The target was a GyrI-like domain-containing protein from Bacillota.

Target sequence: MKHEWRKHEKDIYVPKKKPEIIDVQNFKYITITGKGNPNEDEFAKKVEVLYSLAYAIKMMPKKGYIPDGYFEYTVYPLEGLWDLTHEGKKLKELNKDCLVYKIMIRQPDFVTLLF

Starting antibody Fv, with heavy chain (HC) and light chain (LC) each numbered sequentially: VH: EVQLVESGGGLVQPGGSLRLSCAASGFPFELRFMNWVRQAPGKGLEWVGEISIELIGGTTHYAESVKGRFTISRDDSKNSLYLQMNSLKTEDTAVYYCARAIYSRSSSGNKEGDENPWGQGTTVTVSS VL: DIVMTQTPLSLSVTPGQPASISCKSSQSLLSSDGKNRFNWVLQKPGQSPQRLIYEASYRSSGVPDRFSGSGSGTDFTLKISRVEAEDVGVYYCMQSLFRLTFGQGTKLEIK

This is the structural model for those sequences.
Amino acid sequence: MKHEWRKHEKDIYVPKKKPEIIDVQNFKYITITGKGNPNEDEFAKKVEVLYSLAYAIKMMPKKGYIPDGYFEYTVYPLEGLWDLTHEGKKLKELNKDCLVYKIMIRQPDFVTLLF
Amino acid sequence: EVQLVESGGGLVQPGGSLRLSCAASGFPFELRFMNWVRQAPGKGLEWVGEISIELIGGTTHYAESVKGRFTISRDDSKNSLYLQMNSLKTEDTAVYYCARAIYSRSSSGNKEGDENPWGQGTTVTVSS
Amino acid sequence: DIVMTQTPLSLSVTPGQPASISCKSSQSLLSSDGKNRFNWVLQKPGQSPQRLIYEASYRSSGVPDRFSGSGSGTDFTLKISRVEAEDVGVYYCMQSLFRLTFGQGTKLEIK
Repeated sequence: MKHEWRKHEKDIYVPKKKPEIIDVQNFKYITITGKGNPNEDEFAKKVEVLYSLAYAIKMMPKKGYIPDGYFEYTVYPLEGLWDLTHEGKKLKELNKDCLVYKIMIRQPDFVTLLF
Repeated sequence: EVQLVESGGGLVQPGGSLRLSCAASGFPFELRFMNWVRQAPGKGLEWVGEISIELIGGTTHYAESVKGRFTISRDDSKNSLYLQMNSLKTEDTAVYYCARAIYSRSSSGNKEGDENPWGQGTTVTVSS
Repeated sequence: DIVMTQTPLSLSVTPGQPASISCKSSQSLLSSDGKNRFNWVLQKPGQSPQRLIYEASYRSSGVPDRFSGSGSGTDFTLKISRVEAEDVGVYYCMQSLFRLTFGQGTKLEIK
């Protein structure tokens, strides 16, 4: 059976209409950091790199490498942590060029730390 | 090929409501900020509002002239942008365009940045 | 809001002659990454807007090389080296550093 985060982890990934506190365990992520406007091509390239890595890991069994504890899964959603540079925090309006970010894709627990 | 197709315009009385839609294709819609821009008859272009991406919290910003009356939303699963317009006034009469955010030329293999960010428009007429 | 001021607001040009449109912004559009968040947009009669120039000087796909953009910071210029009949329409400058704002438009007509 394939693990699908939309179905099997709804408590984490499918929000309800009212606020709630949920317990979230420590997950493993592949990450890329960056700065600047997410409408720019450089952000799109970083997203492509993250997905390329996530799919390379998901497809390892088809290349003959089956990690201990492997299960079939749907690639997890893109996530991000966002902040502003010091200059960006002084402004009355959002200057998208002052955004700083860490984008990430969660990996299943059987993926060992490689980066 | 990038395409943006607006719909839902029409004739409505003052105080009425309309919901505009913008169907998007040919680019990663879920990764693009989207704008609504309007043009009253015989006038220039006027920004209406912007919606960010889910990754940043899906935040919205509006022109003062529409704040509190208009709501922008998006459905990334349907590649669709929406403008809910309530308490319409005669001065809201315009052609409404959706536009993806302006950004630099695309990387190699991605031609999106070279393409026109504007849709074709849908007409809203607010009249008694 | 950043105010964008275009001059002239109307332009009548003999075919084959050059044309020039100026735009000034109320504050610098040069970002910390060295890019100007400035665009030129053309709206031909009866059509939707189309982007001509982005980052002050780069032509969008399909835009003829007789169009050129220049300038940085607060002062920007669009030049058409030889105006053709198909160039008629309204030209808008636009900034994208913050929420979008537009110039008043310059109507270009053929004499």

All structures and binding changes here were computed, and none was checked by experiment.

The first mutant changed Y to S at HC position 103, in CDR-H3, where the tyrosine had rested against target N39 and E40. Per the model, this edit probably boosted affinity over the starting design, and the mutant became the incumbent. The serine only grazed those residues, but HC R32 reached target N39, and LC E55 no longer sat near the like charge of target E40. Removing the ring may have let the neighboring loops settle more comfortably.

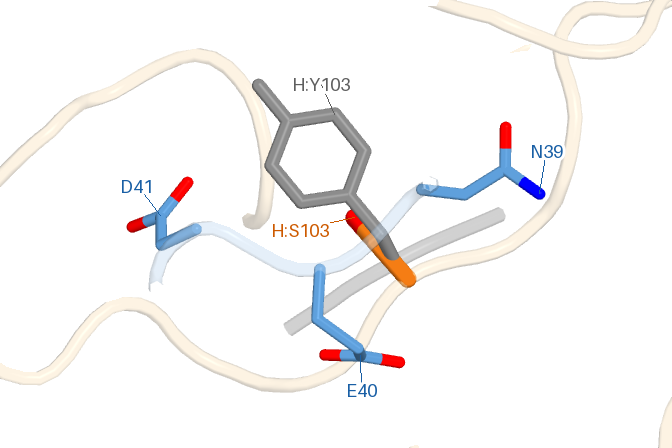
Y to S at HC position 103, with the old side chain in gray, the new in orange, and target N39, E40 and D41 in blue. Each close-up shows one of several predicted models, with close polar atoms joined by dashes; the text counts only contacts that most of the models share.

The next edit was F to Q at HC position 33, in CDR-H1. The phenylalanine had lain against target P38, N39 and K96, with a backbone hydrogen bond to N39. The prediction classed this mutant as affinity-reducing, and it was set aside. Glutamine kept the backbone bond and added a hydrogen bond to target K96, but the ring's packing disappeared, as did the salt bridge from HC E50 to K96. The new polar contact apparently could not repay those losses.

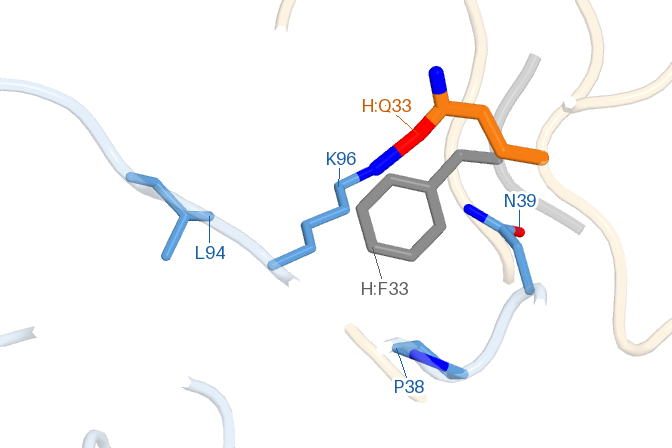
F to Q at HC position 33, with target P38, N39, L94 and K96.

The same ring on target P38, N39 and K96 was then edited from F to H at HC position 33. Carrying histidine, the Fv was predicted to be a far weaker binder than the incumbent, so phenylalanine stayed. The complex could not be modelled with confidence, leaving no contacts to explain the result. Histidine is smaller and more polar, so aromaticity alone may not have been enough.

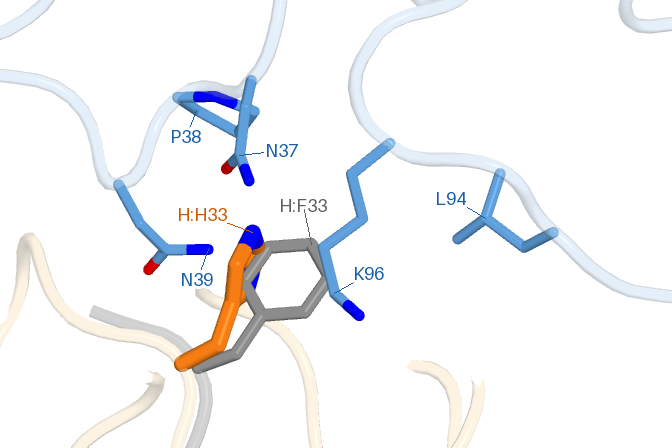
F to H at HC position 33, laid onto the earlier design's pose, with target N37, P38, N39, L94 and K96.

In CDR-L3, F to G at LC position 98 replaced a side chain that had covered the target loop at L91, E93, L94 and N95. When binding was computed, this mutant bound less strongly than the incumbent and was dropped. Glycine made only glancing contact with target L94 and K96, so lost packing surface was the likely cause.

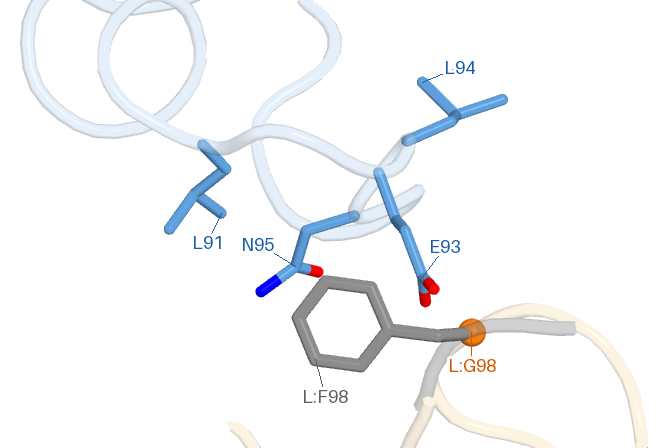
F to G at LC position 98, with target L91, E93, L94 and N95.

Another mutant changed R to L at HC position 32, in CDR-H1, where arginine had leaned on target N39. According to the model, the edit probably left affinity about the same, and it was not kept. Leucine also packed against N39. HC S103 gained hydrogen bonds to target E40, while HC S106 and S107 lost theirs to target D41 and K45. These shifts may have cancelled out, and the arginine's charge seemed dispensable.

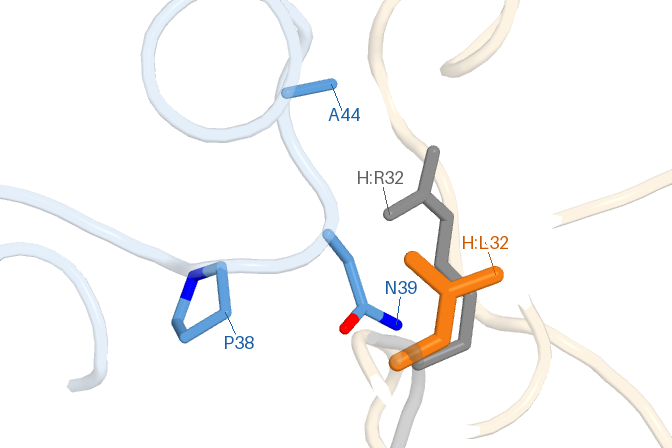
R to L at HC position 32, with target P38, N39 and A44.

Next came G to Y at HC position 113, a CDR-H3 site with no consistent target contact. The computed classification was affinity-enhancing, and this mutant became the incumbent, carrying HC S103 with it. The tyrosine lay against target D41, and LC R99 regained packing on target E93. The added surface plausibly outweighed the contacts that HC L31 and R32 lost with target V47 and N39.

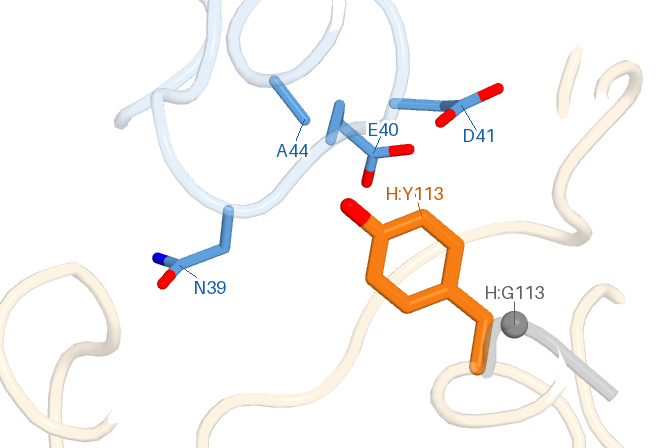
G to Y at HC position 113, with target N39, E40, D41 and A44.

The edit F to K at LC position 98 replaced the ring spanning target L91, E93, L94 and N95. With lysine, the Fv was expected to be a weaker binder than the incumbent, which stayed in place. Lysine still touched target E93 and N95, but it lost both leucines and formed no salt bridge with E93. Farther off, a backbone hydrogen bond to target W82 passed from HC L55 to HC I56. The target loop seemed to prefer a broad nonpolar face to a positive charge at this position.

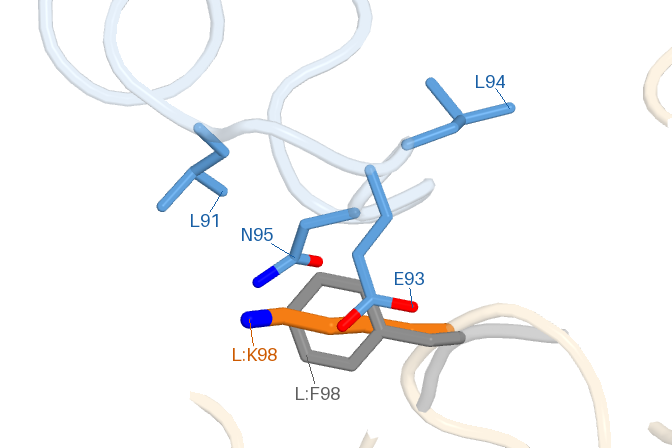
F to K at LC position 98, with target L91, E93, L94 and N95.

In CDR-L1, the next mutant changed D to N at LC position 33. The aspartate had no steady partner in the incumbent, though it had sat near target D97 in the starting design. Assessed for target binding, the mutant was predicted to bind more strongly than the incumbent and took its place. Asparagine packed against target D97 and hydrogen-bonded to it, while HC L31, R32 and S103 picked up contacts with target V47, N39 and E40, respectively. A neutral amide of similar size could probably approach a carboxylate that had repelled the aspartate.

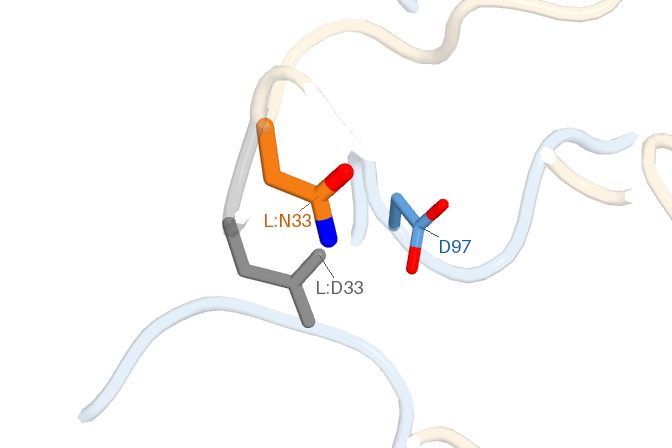
D to N at LC position 33, with target D97.

Also in CDR-L1, R to K at LC position 37 edited a residue that had formed salt bridges with both target E40 and D97. Per the model, this probably lowered affinity sharply, and arginine was retained. Lysine bridged only to E40, and HC S103 and Y113 lost their packing in the target's E40 and D41 patch. Arginine's wide guanidinium group could likely span two acids in a way that lysine's single amine could not.

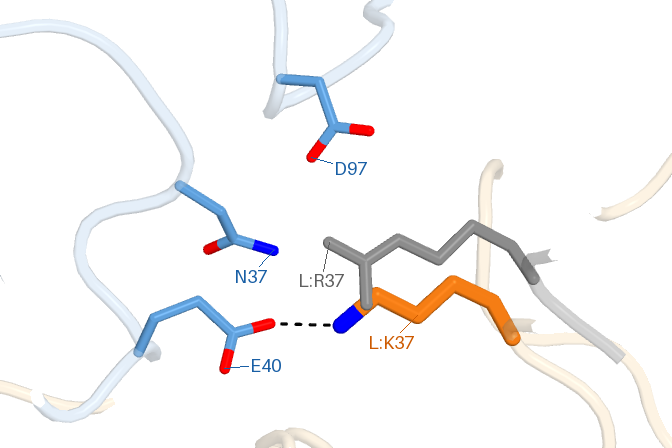
R to K at LC position 37, with target N37, E40 and D97.

The following edit was I to P at HC position 56, in CDR-H2, where isoleucine had nestled against target W82 and L99. The prediction classed it as strongly affinity-reducing, and it was not carried forward. Proline kept W82 but not L99, and the adjacent HC L55 lost its backbone hydrogen bond to W82. Proline's constrained backbone may have reshaped the loop, at a cost that new packing of HC I53 on target F43 and W82 did not offset.

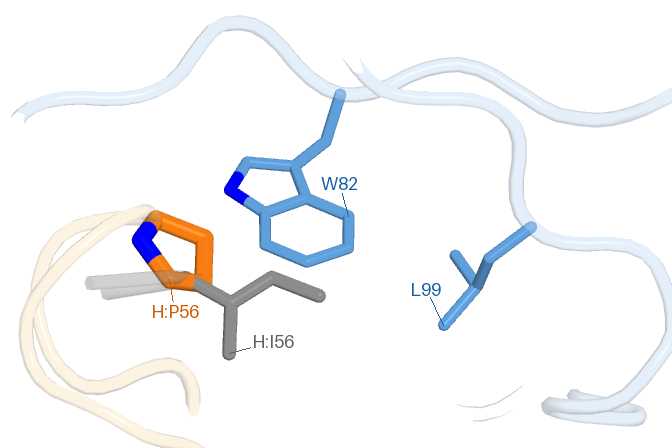
I to P at HC position 56, with target W82 and L99.

Back in CDR-H3, Y to K at HC position 113 replaced a ring that by then touched both target E40 and D41. Carrying this edit, the Fv was modelled as a weaker binder than the incumbent, so tyrosine stayed. Lysine made a salt bridge with target D41 and a hydrogen bond to the backbone of target N39, but HC L31, A101 and S103 all lost packing. Charged groups must shed water to pair up, so the new bonds may have been worth less than the packing they replaced.

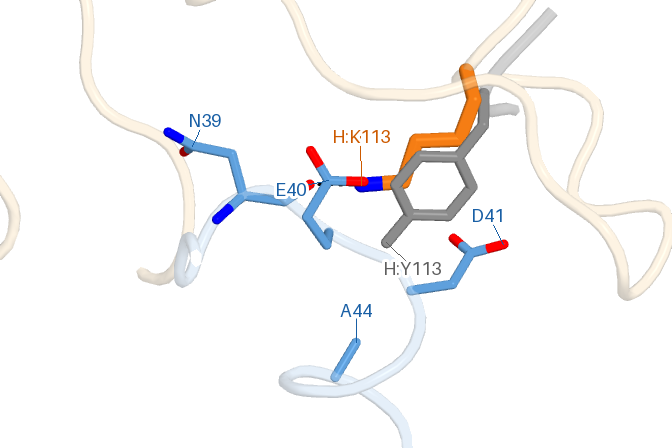
Y to K at HC position 113, with target N39, E40, D41 and A44.

Another mutant changed F to S at LC position 98, where the ring still lay across target L91, E93, L94 and N95. In the computed comparison it bound much less strongly than the incumbent and was discarded. Serine merely brushed target E93 and L94, and LC S31 lost a hydrogen bond to target N95. As with glycine and lysine, the likely problem was incomplete coverage of that target loop.

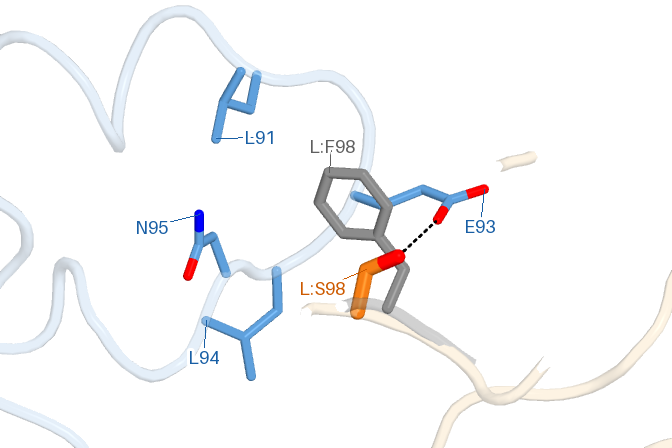
F to S at LC position 98, with target L91, E93, L94 and N95.

The edit Y to N at HC position 113 put an amide where the ring had met target E40 and D41. The model indicated that this probably lowered affinity, and the incumbent stood. Asparagine scarcely reached D41, although HC L31 gained a contact with target A44. Together with glycine and lysine at this site, it suggested that the tyrosine's broad surface mattered more than polarity.

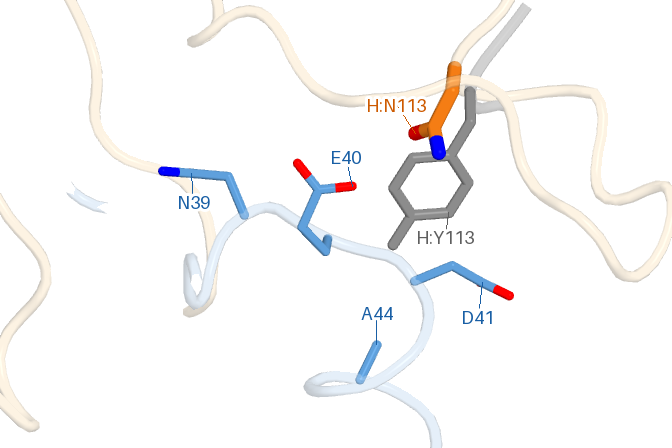
Y to N at HC position 113, with target N39, E40, D41 and A44.

In CDR-L2, S to A at LC position 60 changed a residue with no lasting contact with the target. The predicted classification was roughly affinity-neutral, and the edit was not adopted. Alanine likewise found no partner, and the only contact lost was between HC S103 and target E40. The site was probably too far from the target for its hydroxyl to matter.

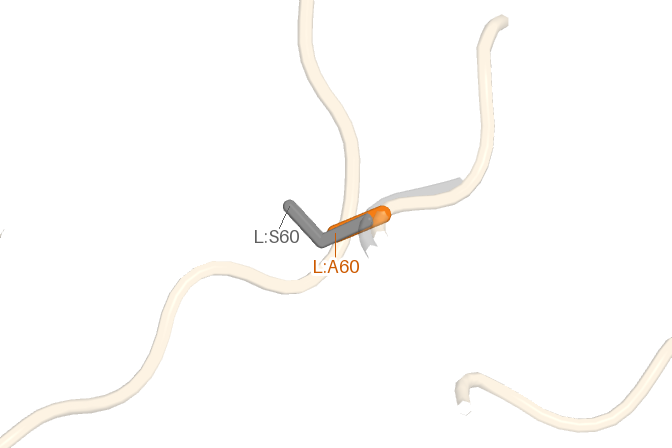
S to A at LC position 60, with no target residue near enough to be drawn.

Then came F to T at HC position 33, replacing the ring that sat against target P38, N39 and K96. With threonine, the Fv was predicted to be a much weaker binder than the incumbent, and the edit was rejected. The backbone hydrogen bond to target N39 survived, but the packing did not. Like glutamine and histidine, threonine apparently could not stand in for a large nonpolar ring.

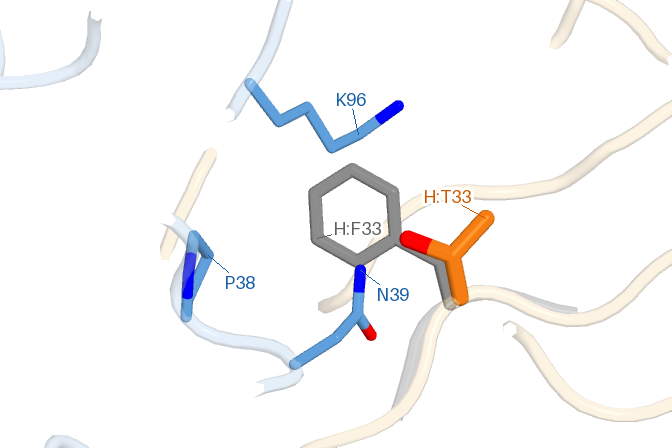
F to T at HC position 33, with target P38, N39 and K96.

The best design overall combined Y to S at HC position 103, G to Y at HC position 113 and D to N at LC position 33. It was predicted to bind far better than the starting design, and its interface was modelled with confidence.

Final sequence: VH: EVQLVESGGGLVQPGGSLRLSCAASGFPFELRFMNWVRQAPGKGLEWVGEISIELIGGTTHYAESVKGRFTISRDDSKNSLYLQMNSLKTEDTAVYYCARAISSRSSSGNKEYDENPWGQGTTVTVSS VL: DIVMTQTPLSLSVTPGQPASISCKSSQSLLSSNGKNRFNWVLQKPGQSPQRLIYEASYRSSGVPDRFSGSGSGTDFTLKISRVEAEDVGVYYCMQSLFRLTFGQGTKLEIK

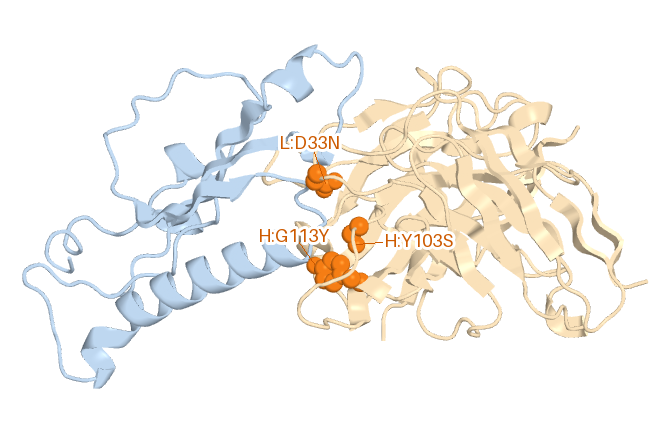
The whole final complex, with the target in pale blue, the binder in pale orange and the side chains that differ from the start as orange spheres.

Against this target, the predictions favored aromatic packing at three binder positions: HC F33 on target P38, N39 and K96, LC F98 on target L91, E93, L94 and N95, and HC Y113 on target E40 and D41. Every replacement tried for those rings reduced predicted binding, even when it added a hydrogen bond or salt bridge. Around target W82, the favored design kept the hydrophobic pair HC L55 and I56, along with the backbone hydrogen bond from L55.

At the target's acidic residues, the predictions favored arginine at LC position 37 to bridge E40 and D97, a neutral amide at LC position 33 beside D97, and a small serine at HC position 103 beside E40. Salt bridges from HC E50 to target K96 and from LC R99 to target E93 also supported the modelled interface, though neither binder residue was edited. HC position 32 and LC position 60 each tolerated the one edit tried. The predictions argued against giving up any of the three rings, and against tyrosine at HC position 103, proline at HC position 56, aspartate at LC position 33 and lysine at LC position 37.